# Minibinder substitutions against a DUF433 domain-containing protein

## The starting design

The target was a DUF433 domain-containing protein from Chloroflexota, a family named for its unknown function.

Target sequence: MTTPTAAFNVTAAHITKTPDVRGGKPCIAGRGIKVQNVYVWHEHLGMSADEIASAYSLSLVQVHAALTYAFEHLDEIRTDILEGERIAEAIQKQNPSRIQEKLNHIQKDGD

The binder was an 80-residue minibinder, mostly two helices joined by a loop.

Starting binder sequence: SIEELKEPILIAEIMLNQLIKILPQIANMMLKTDSPTQKKKLKALQIEALREYKKVKDAYYYFKDELEQEEEFEEEKENQ

Every pose, contact and outcome below was computed from predicted structures and judged at the binding interface; nothing was measured.

In the starting model, binder helix 1 lay along a greasy strip of the target: Met15, Leu19 and Ile22 met Pro96, while Gln25, Ile26 and Met29 met Leu103. Helix 2 ran from the target's Ile106, past Ile99, Gln94 and Ile87, to a basic patch at Arg22 and Lys34. There the binder's Asp65, Glu66 and Glu68 formed salt bridges. Near the binder's C-terminus, Phe73 touched the target's Ala55 and Tyr56.

Each round was compared with the best design so far, called the reference.

## Round 1: A27E + Q38K + K41R + A59G

Ala27, on helix 1, had no steady target contact. On helix 2, Gln38 hydrogen-bonded to the backbone of the target's Ile106, Lys41 lay against Ile106, and Ala59 rested on Ile87 and Ile91.

With these four swapped in, the binder ended up a stronger binder by prediction, and became the reference. Arg41 kept Ile106 and added a salt bridge with the target's Asp109, a plausible contributor given their opposite charges. Lys38 exchanged its hydrogen bond for contact with Ile106, Gly59 made only faint contact, and Glu27 made none. The four were not separated.

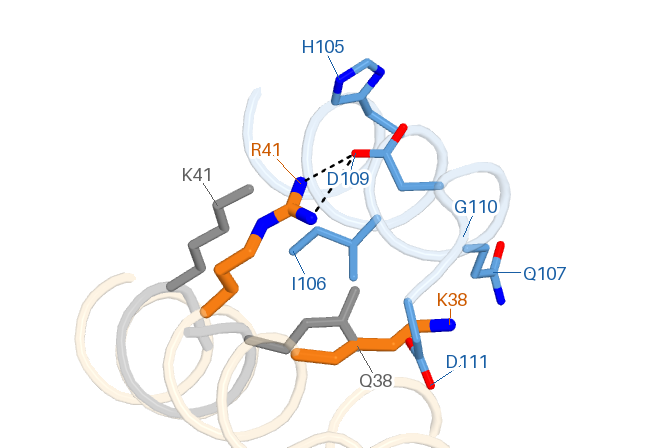
Close-up of Q38K and K41R near the target's His105, Ile106, Gln107, Asp109, Gly110 and Asp111, with old side chains gray, new ones orange and target residues blue. These views use one predicted model apiece and draw its polar contacts as dashes; the discussion ignores those that don't recur across predictions.

## Round 2: M15W

Met15, on helix 1, nestled against the target's Ile91, Gln94 and Pro96.

M15W left the design a far weaker binder, as modelled, so the reference stayed. The prediction settled on no trustworthy pose, and Trp15's contacts cannot be read. One inference is that the bulky, rigid ring system fitted poorly where a slender, flexible side chain had sat.

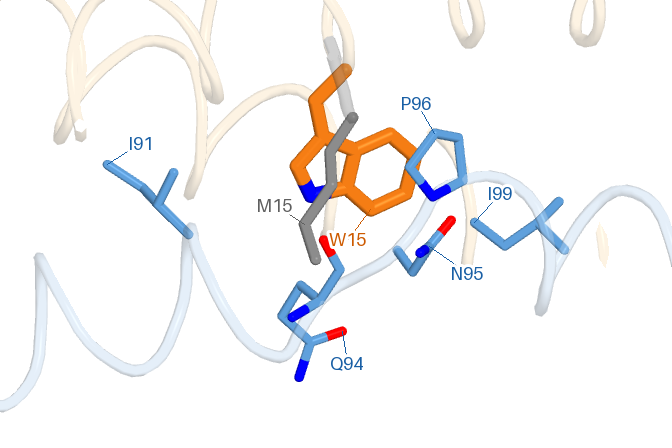
Close-up of M15W beside the target's Ile91, Gln94, Asn95, Pro96 and Ile99.

## Round 3: L10G + E72L + F73L

Leu10, on helix 1, and Glu72, on helix 2, had no steady target contact. Phe73, further along helix 2, now lay against the target's Ile33.

This variant's engagement with the target likely intensified, a plain gain, and it became the reference. Leu73 kept the contact with Ile33, while Gly10 and Leu72 still touched nothing steadily. Elsewhere, the binder's Ala12 gained Ile91 and Lys77 gained Tyr56. The direct contacts of the changed residues do not explain the gain, and no single substitution can claim it.

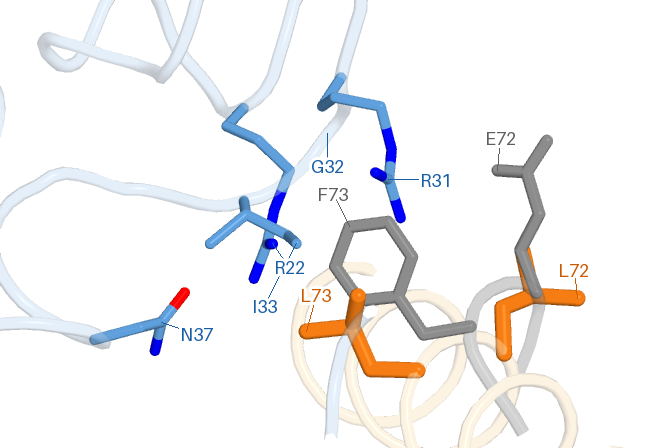
Close-up of F73L and E72L near the target's Arg22, Arg31, Gly32, Ile33 and Asn37.

## Round 4: M29H + R41Y + L45M + E48N

Met29, on helix 1, covered the target's Leu103, Ile106 and Gln107. On helix 2, Arg41 lay on Ile106 and paired with Asp109, Leu45 filled in against Ile99, Lys102 and Leu103, and Glu48 touched Ile99 and formed a salt bridge with Lys102.

Swapping in all four gave what was predicted to be a far weaker binder; the reference stayed. No reliable pose emerged. Two charged partners, for Asp109 and Lys102, were removed at once, which may have hurt, but the round cannot say which change mattered most.

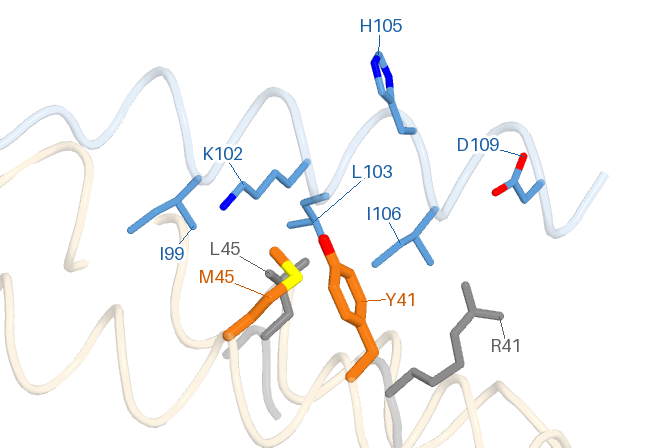
Close-up of L45M and R41Y near the target's Ile99, Lys102, Leu103, His105, Ile106 and Asp109.

## Round 5: Q69E + K77R

Both residues sat on helix 2. Gln69 lay against the target's Arg22, and Lys77 against Ala55 and Tyr56.

Q69E + K77R left the design a weaker binder, according to the model, and the reference stayed. Yet Glu69 gained a salt bridge with Lys34 and hydrogen bonds to Lys34's backbone and to Asn37. Arg77 hydrogen-bonded to Tyr56 but lost Ala55. Losses elsewhere included Ala12's contact with Ile91 and Glu66's salt bridge with Arg22. The contacts do not clearly explain the result.

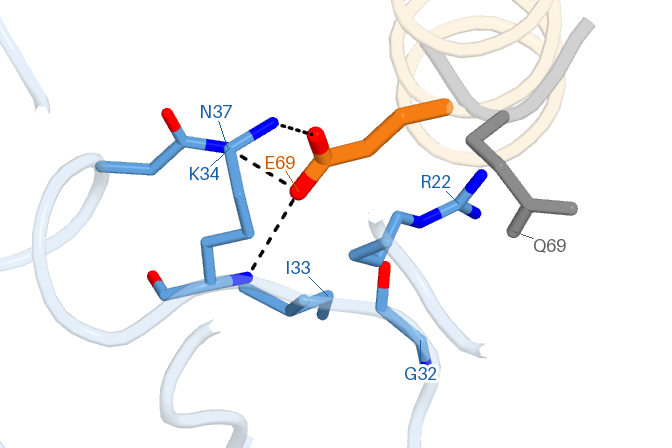
Close-up of Q69E near the target's Arg22, Gly32, Ile33, Lys34 and Asn37.

## Round 6: G59Q

Gly59, midway along helix 2, made only slight contact with the target's Ile87 and Ile91.

The G59Q variant's engagement with the target likely faded, and by a large margin; the reference stayed. Gln59 did reach Ile87 and Ile91 more fully, but the binder's Met15 lost Ile91 and Gln18 lost its hydrogen bond to Ser97. A larger side chain here may have crowded the interface, so the added local contact did not pay.

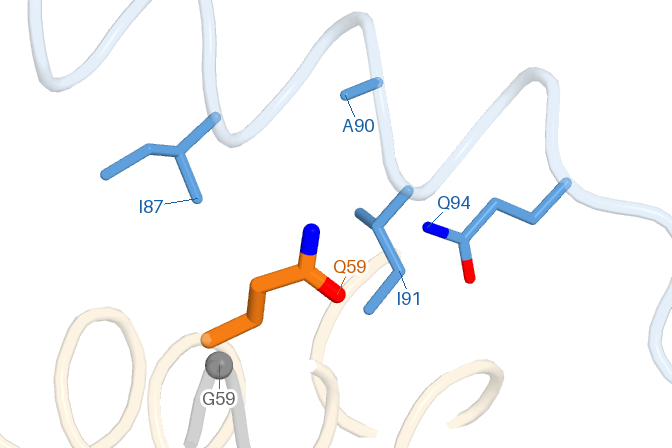
Close-up of G59Q near the target's Ile87, Ala90, Ile91 and Gln94.

## Round 7: M15Q + E52A + V56A + G59Y

Met15 held the target's Ile91, Gln94 and Pro96. On helix 2, Glu52 touched Gln94, Asn95 and Ile99 and hydrogen-bonded to Asn95's backbone, Val56 met Gln94, and Gly59 grazed Ile87 and Ile91.

Swapping in these four produced a far weaker binder in the predictions, leaving the reference in place. The modelled pose was too uncertain to read. The set took away greasy surface at positions 15 and 56 and added bulk at 59, a likely but unseparated combination of costs.

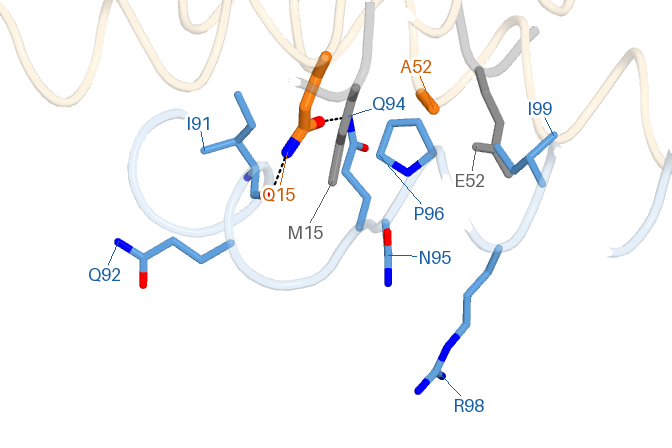
Close-up of M15Q and E52A near the target's Ile91, Gln92, Gln94, Asn95, Pro96, Arg98 and Ile99.

## Round 8: Q80N

Gln80, in the binder's C-terminal tail, hydrogen-bonded to the target's Ser57.

Q80N left the design an equally good binder, as far as the model could tell, so the reference stayed. Asn80 kept Ser57 and added hydrogen bonds to the backbone of Ser54 and Ala55. The binder's Glu70, however, lost its salt bridge with Arg22. Those opposing changes may have roughly cancelled.

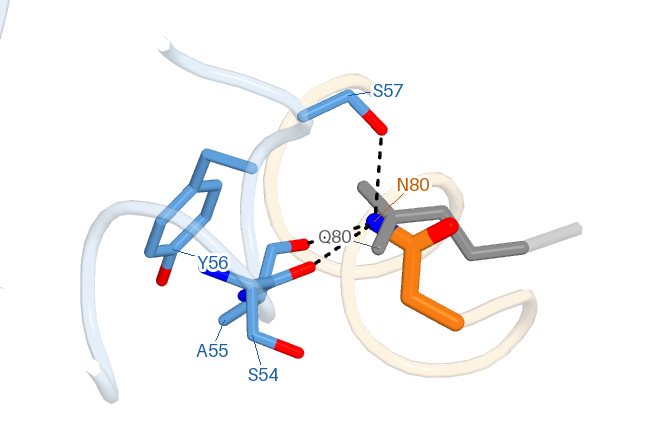
Close-up of Q80N near the target's Ser54, Ala55, Tyr56 and Ser57.

## Round 9: E76I + Q80N

Glu76, near the end of helix 2, formed a salt bridge with the target's Arg31. Gln80 again held Ser57.

With this pair, engagement with the target likely intensified, a plain gain, and the variant became the reference. Ile76 lay against Tyr56, and Asn80 again reached Ser54, Ala55 and Ser57. Since Q80N alone had changed little from the same reference, E76I probably supplied much of the gain, perhaps because a greasy side chain suits the aromatic Tyr56.

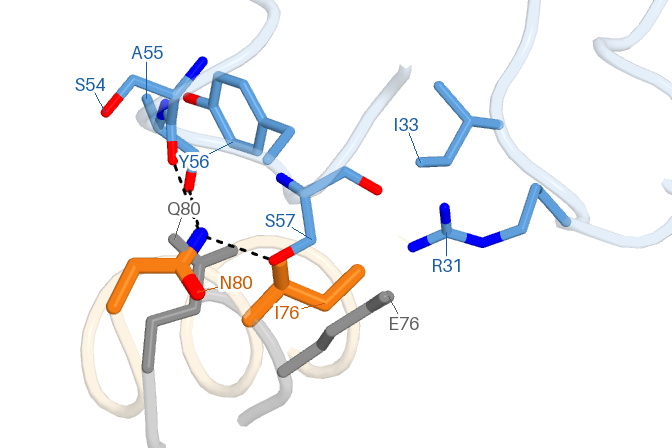
Close-up of Q80N and E76I near the target's Arg31, Ile33, Ser54, Ala55, Tyr56 and Ser57.

## Round 10: I22S + R41N + L45V + L73I

Ile22, on helix 1, met the target's Pro96, Ile99 and Gln100. On helix 2, Arg41 held Ile106 and Asp109, Leu45 covered Ile99, Lys102 and Leu103, and Leu73 sat among Ile33, Trp41 and Tyr56.

Swap in all four and the binder ended up far weaker, by prediction; the reference stayed. No dependable pose was found. The small, polar Ser22 and the loss of Arg41's charge are reasonable suspects, though neither was tested alone.

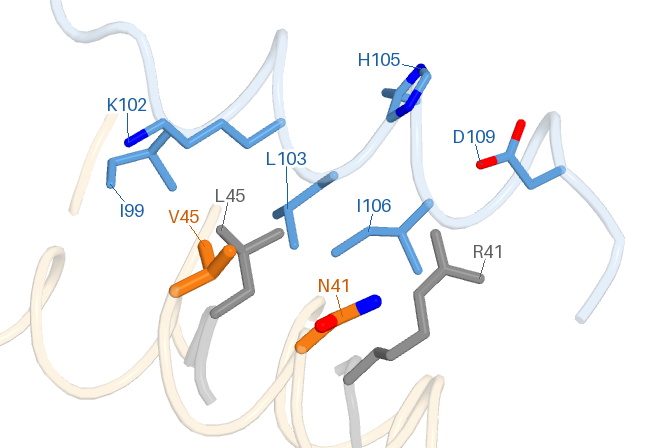
Close-up of L45V and R41N near the target's Ile99, Lys102, Leu103, His105, Ile106 and Asp109.

## Round 11: Q69E

Gln69 now lay against the target's Arg22 and Lys34 and hydrogen-bonded to Asn37.

On its own, Q69E left the design a stronger binder, the model suggested, and it became the reference. Glu69 kept those contacts and added a salt bridge with Lys34 and a hydrogen bond to its backbone. A negative charge probably suits this basic patch. The weaker result in Round 5 came with K77R and in an earlier reference, so its cause remains open.

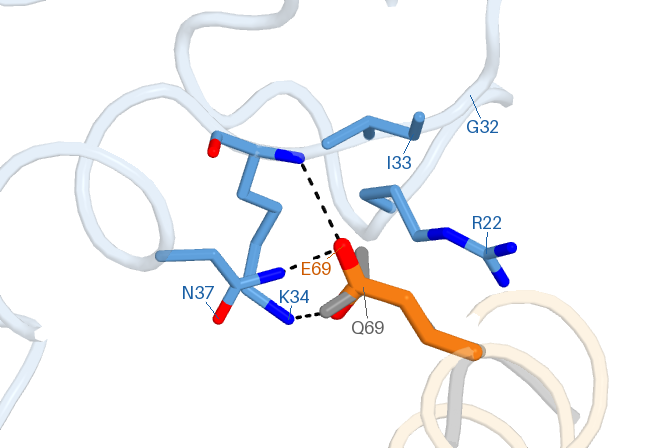
Close-up of Q69E near the target's Arg22, Gly32, Ile33, Lys34 and Asn37.

## Round 12: R41V + N80F

Arg41 touched the target's Ile106 and paired with Asp109. Asn80 hydrogen-bonded to Ser57 and to the backbone of Ser54 and Ala55.

This pair's engagement with the target likely faded, and the reference stayed. Val41 kept Ile106 but could not pair with Asp109, and Phe80 found no steady contact. Losing polar and charged partners at both sites probably contributed, in unknown shares.

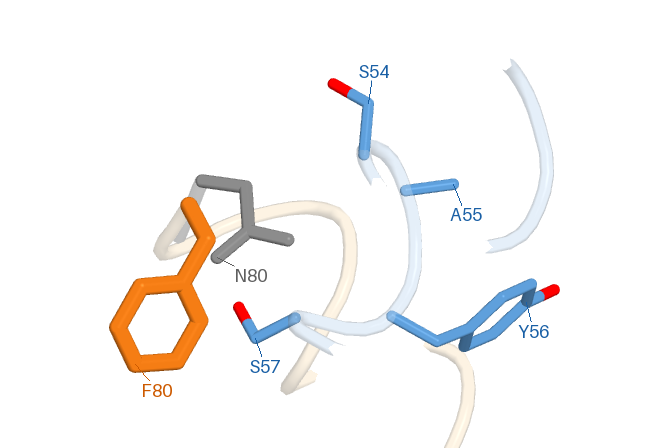
Close-up of N80F near the target's Ser54, Ala55, Tyr56 and Ser57.

## Round 13: A12W + Q18V + E52H

On helix 1, Ala12 grazed the target's Ile91, while Gln18 lay on Pro96 and hydrogen-bonded to Ser97. Glu52, on helix 2, touched Gln94, Asn95 and Ile99 and hydrogen-bonded to Asn95's backbone.

Swapping in the trio made for a weaker binder, as computed, and the reference stayed. Trp12 gained Ala88 and Ile91, and His52 added a hydrogen bond to Gln94. Val18, being nonpolar, lost the one to Ser97, and the binder's Tyr62 lost its bond to Gly84's backbone. Those losses may have outweighed the gains.

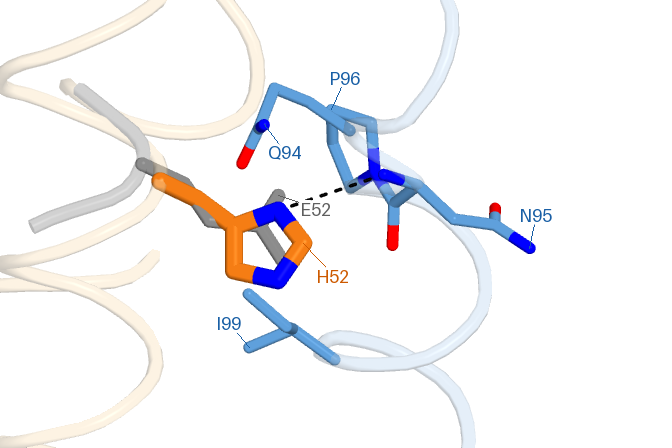
Close-up of E52H near the target's Gln94, Asn95, Pro96 and Ile99.

## Round 14: Q18K + M29F + E69R + N80M

Gln18 held the target's Pro96 and Ser97, and Met29 held Leu103, Ile106 and Gln107. Glu69 paired with Lys34 and also engaged Arg22 and Asn37, while Asn80 hydrogen-bonded around Ser54, Ala55 and Ser57.

These four left the design a far weaker binder in the model's view; the reference stayed. Lys18 kept both contacts, but Phe29 lost Leu103 and Met80 had little hold. Arg69 sat close to Arg22, and that like-charge clash was probably part of the cost.

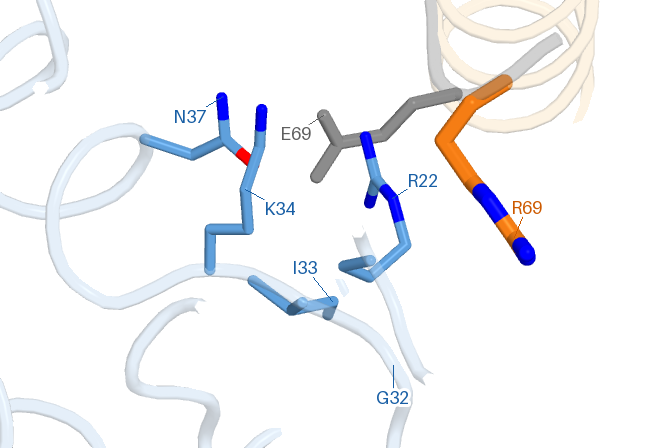
Close-up of E69R near the target's Arg22, Gly32, Ile33, Lys34 and Asn37.

## Round 15: I22L + Y62A + E69M

Ile22 met the target's Pro96, Ile99 and Gln100. Tyr62, on helix 2, touched Glu83, Gly84 and Ile87 and hydrogen-bonded to Gly84's backbone. Glu69 held the Lys34 patch.

The variant's engagement with the target likely faded severely, and the reference stayed. Its pose could not be trusted. Y62A removed an aromatic ring and a hydroxyl, and E69M a charge, so lost contacts are a fair guess, but the three were not separated.

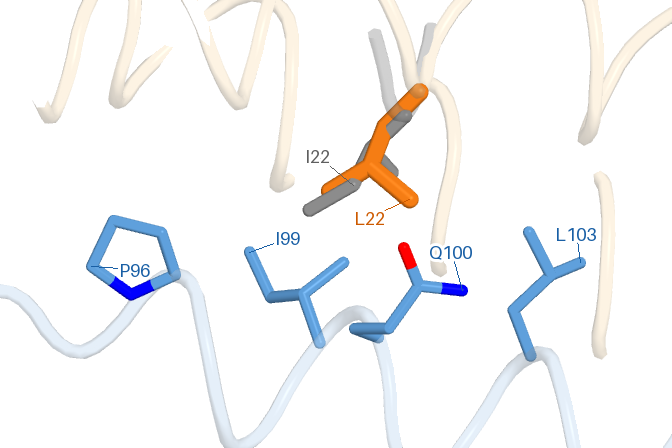
Close-up of I22L near the target's Pro96, Ile99, Gln100 and Leu103, with the variant laid onto the earlier design's pose.

## Round 16: L42K

Leu42, on helix 2, rested against the target's Ile106.

Swap in L42K and the binder ended up far weaker, the prediction said; the reference stayed. Lys42 still touched Ile106, but the whole pose shifted: the binder's Met15 lost Ile91, Leu19 lost Pro96 and Gln18 lost Ser97. A charged side chain was probably a poor stand-in for a greasy one here.

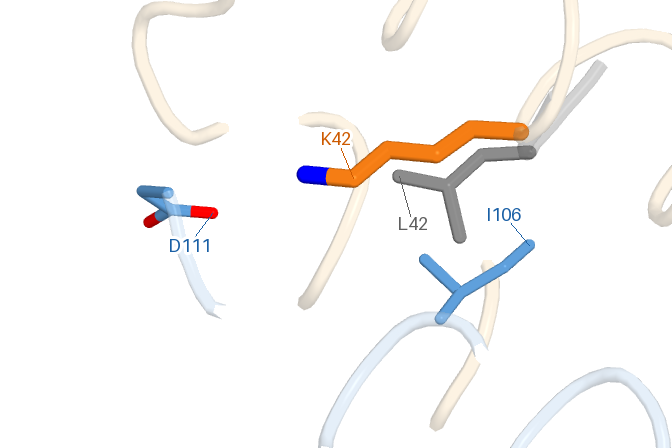
Close-up of L42K near the target's Ile106 and Asp111, with the old binder laid onto the new pose.

## The final design

The best design overall was the one from Round 11, predicted to bind far more strongly than the start.

Final binder sequence: SIEELKEPIGIAEIMLNQLIKILPQIENMMLKTDSPTKKKRLKALQIEALREYKKVKDGYYYFKDELEEEELLEEIKENN

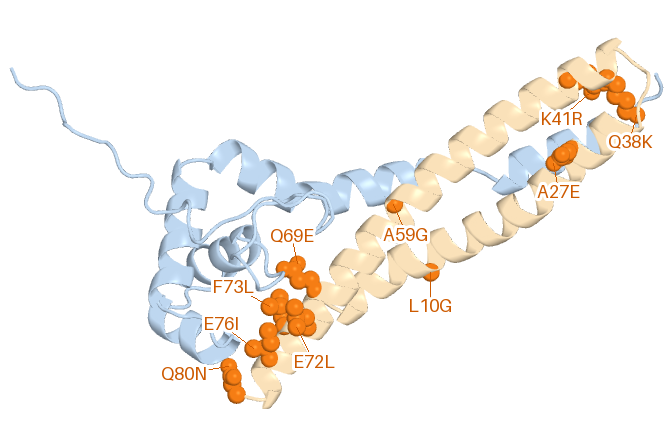
The whole final complex, with the target pale blue, the binder pale orange and the side chains that differ from the start shown as orange spheres.

## What this target wants from a binder

The predictions favor a greasy helix 1 against the target's Pro96, Ile99, Leu103 and Ile106. Met15 is the best-supported position: Trp failed there alone, and Gln failed within a group. Ile22 and Met29 also look worth keeping, though their replacements were only tried in company.

On helix 2, position 42 should stay greasy, since lysine alone was costly. Position 41 favors arginine, which can touch Ile106 and pair with Asp109; Tyr, Asn and Val all appeared in weaker variants, always with other changes. Position 59 favors a small residue: Gln alone was costly, and Tyr failed in a group.

Facing Arg22 and Lys34, position 69 favors a negative charge. Glutamate helped when tested alone, though not alongside K77R, and the groups carrying Arg or Met there did poorly. At the far end, an isoleucine at 76 beside Tyr56 looks useful, and position 80 suits a small polar side chain; Asn and Gln scored alike, while Phe and Met appeared only in weaker groups.

What to avoid is bulk at 15 or 59, positive charge at 42 or 69, and the assumption that more local contact means better binding. G59Q gained contact where it was made and was still predicted to be far worse.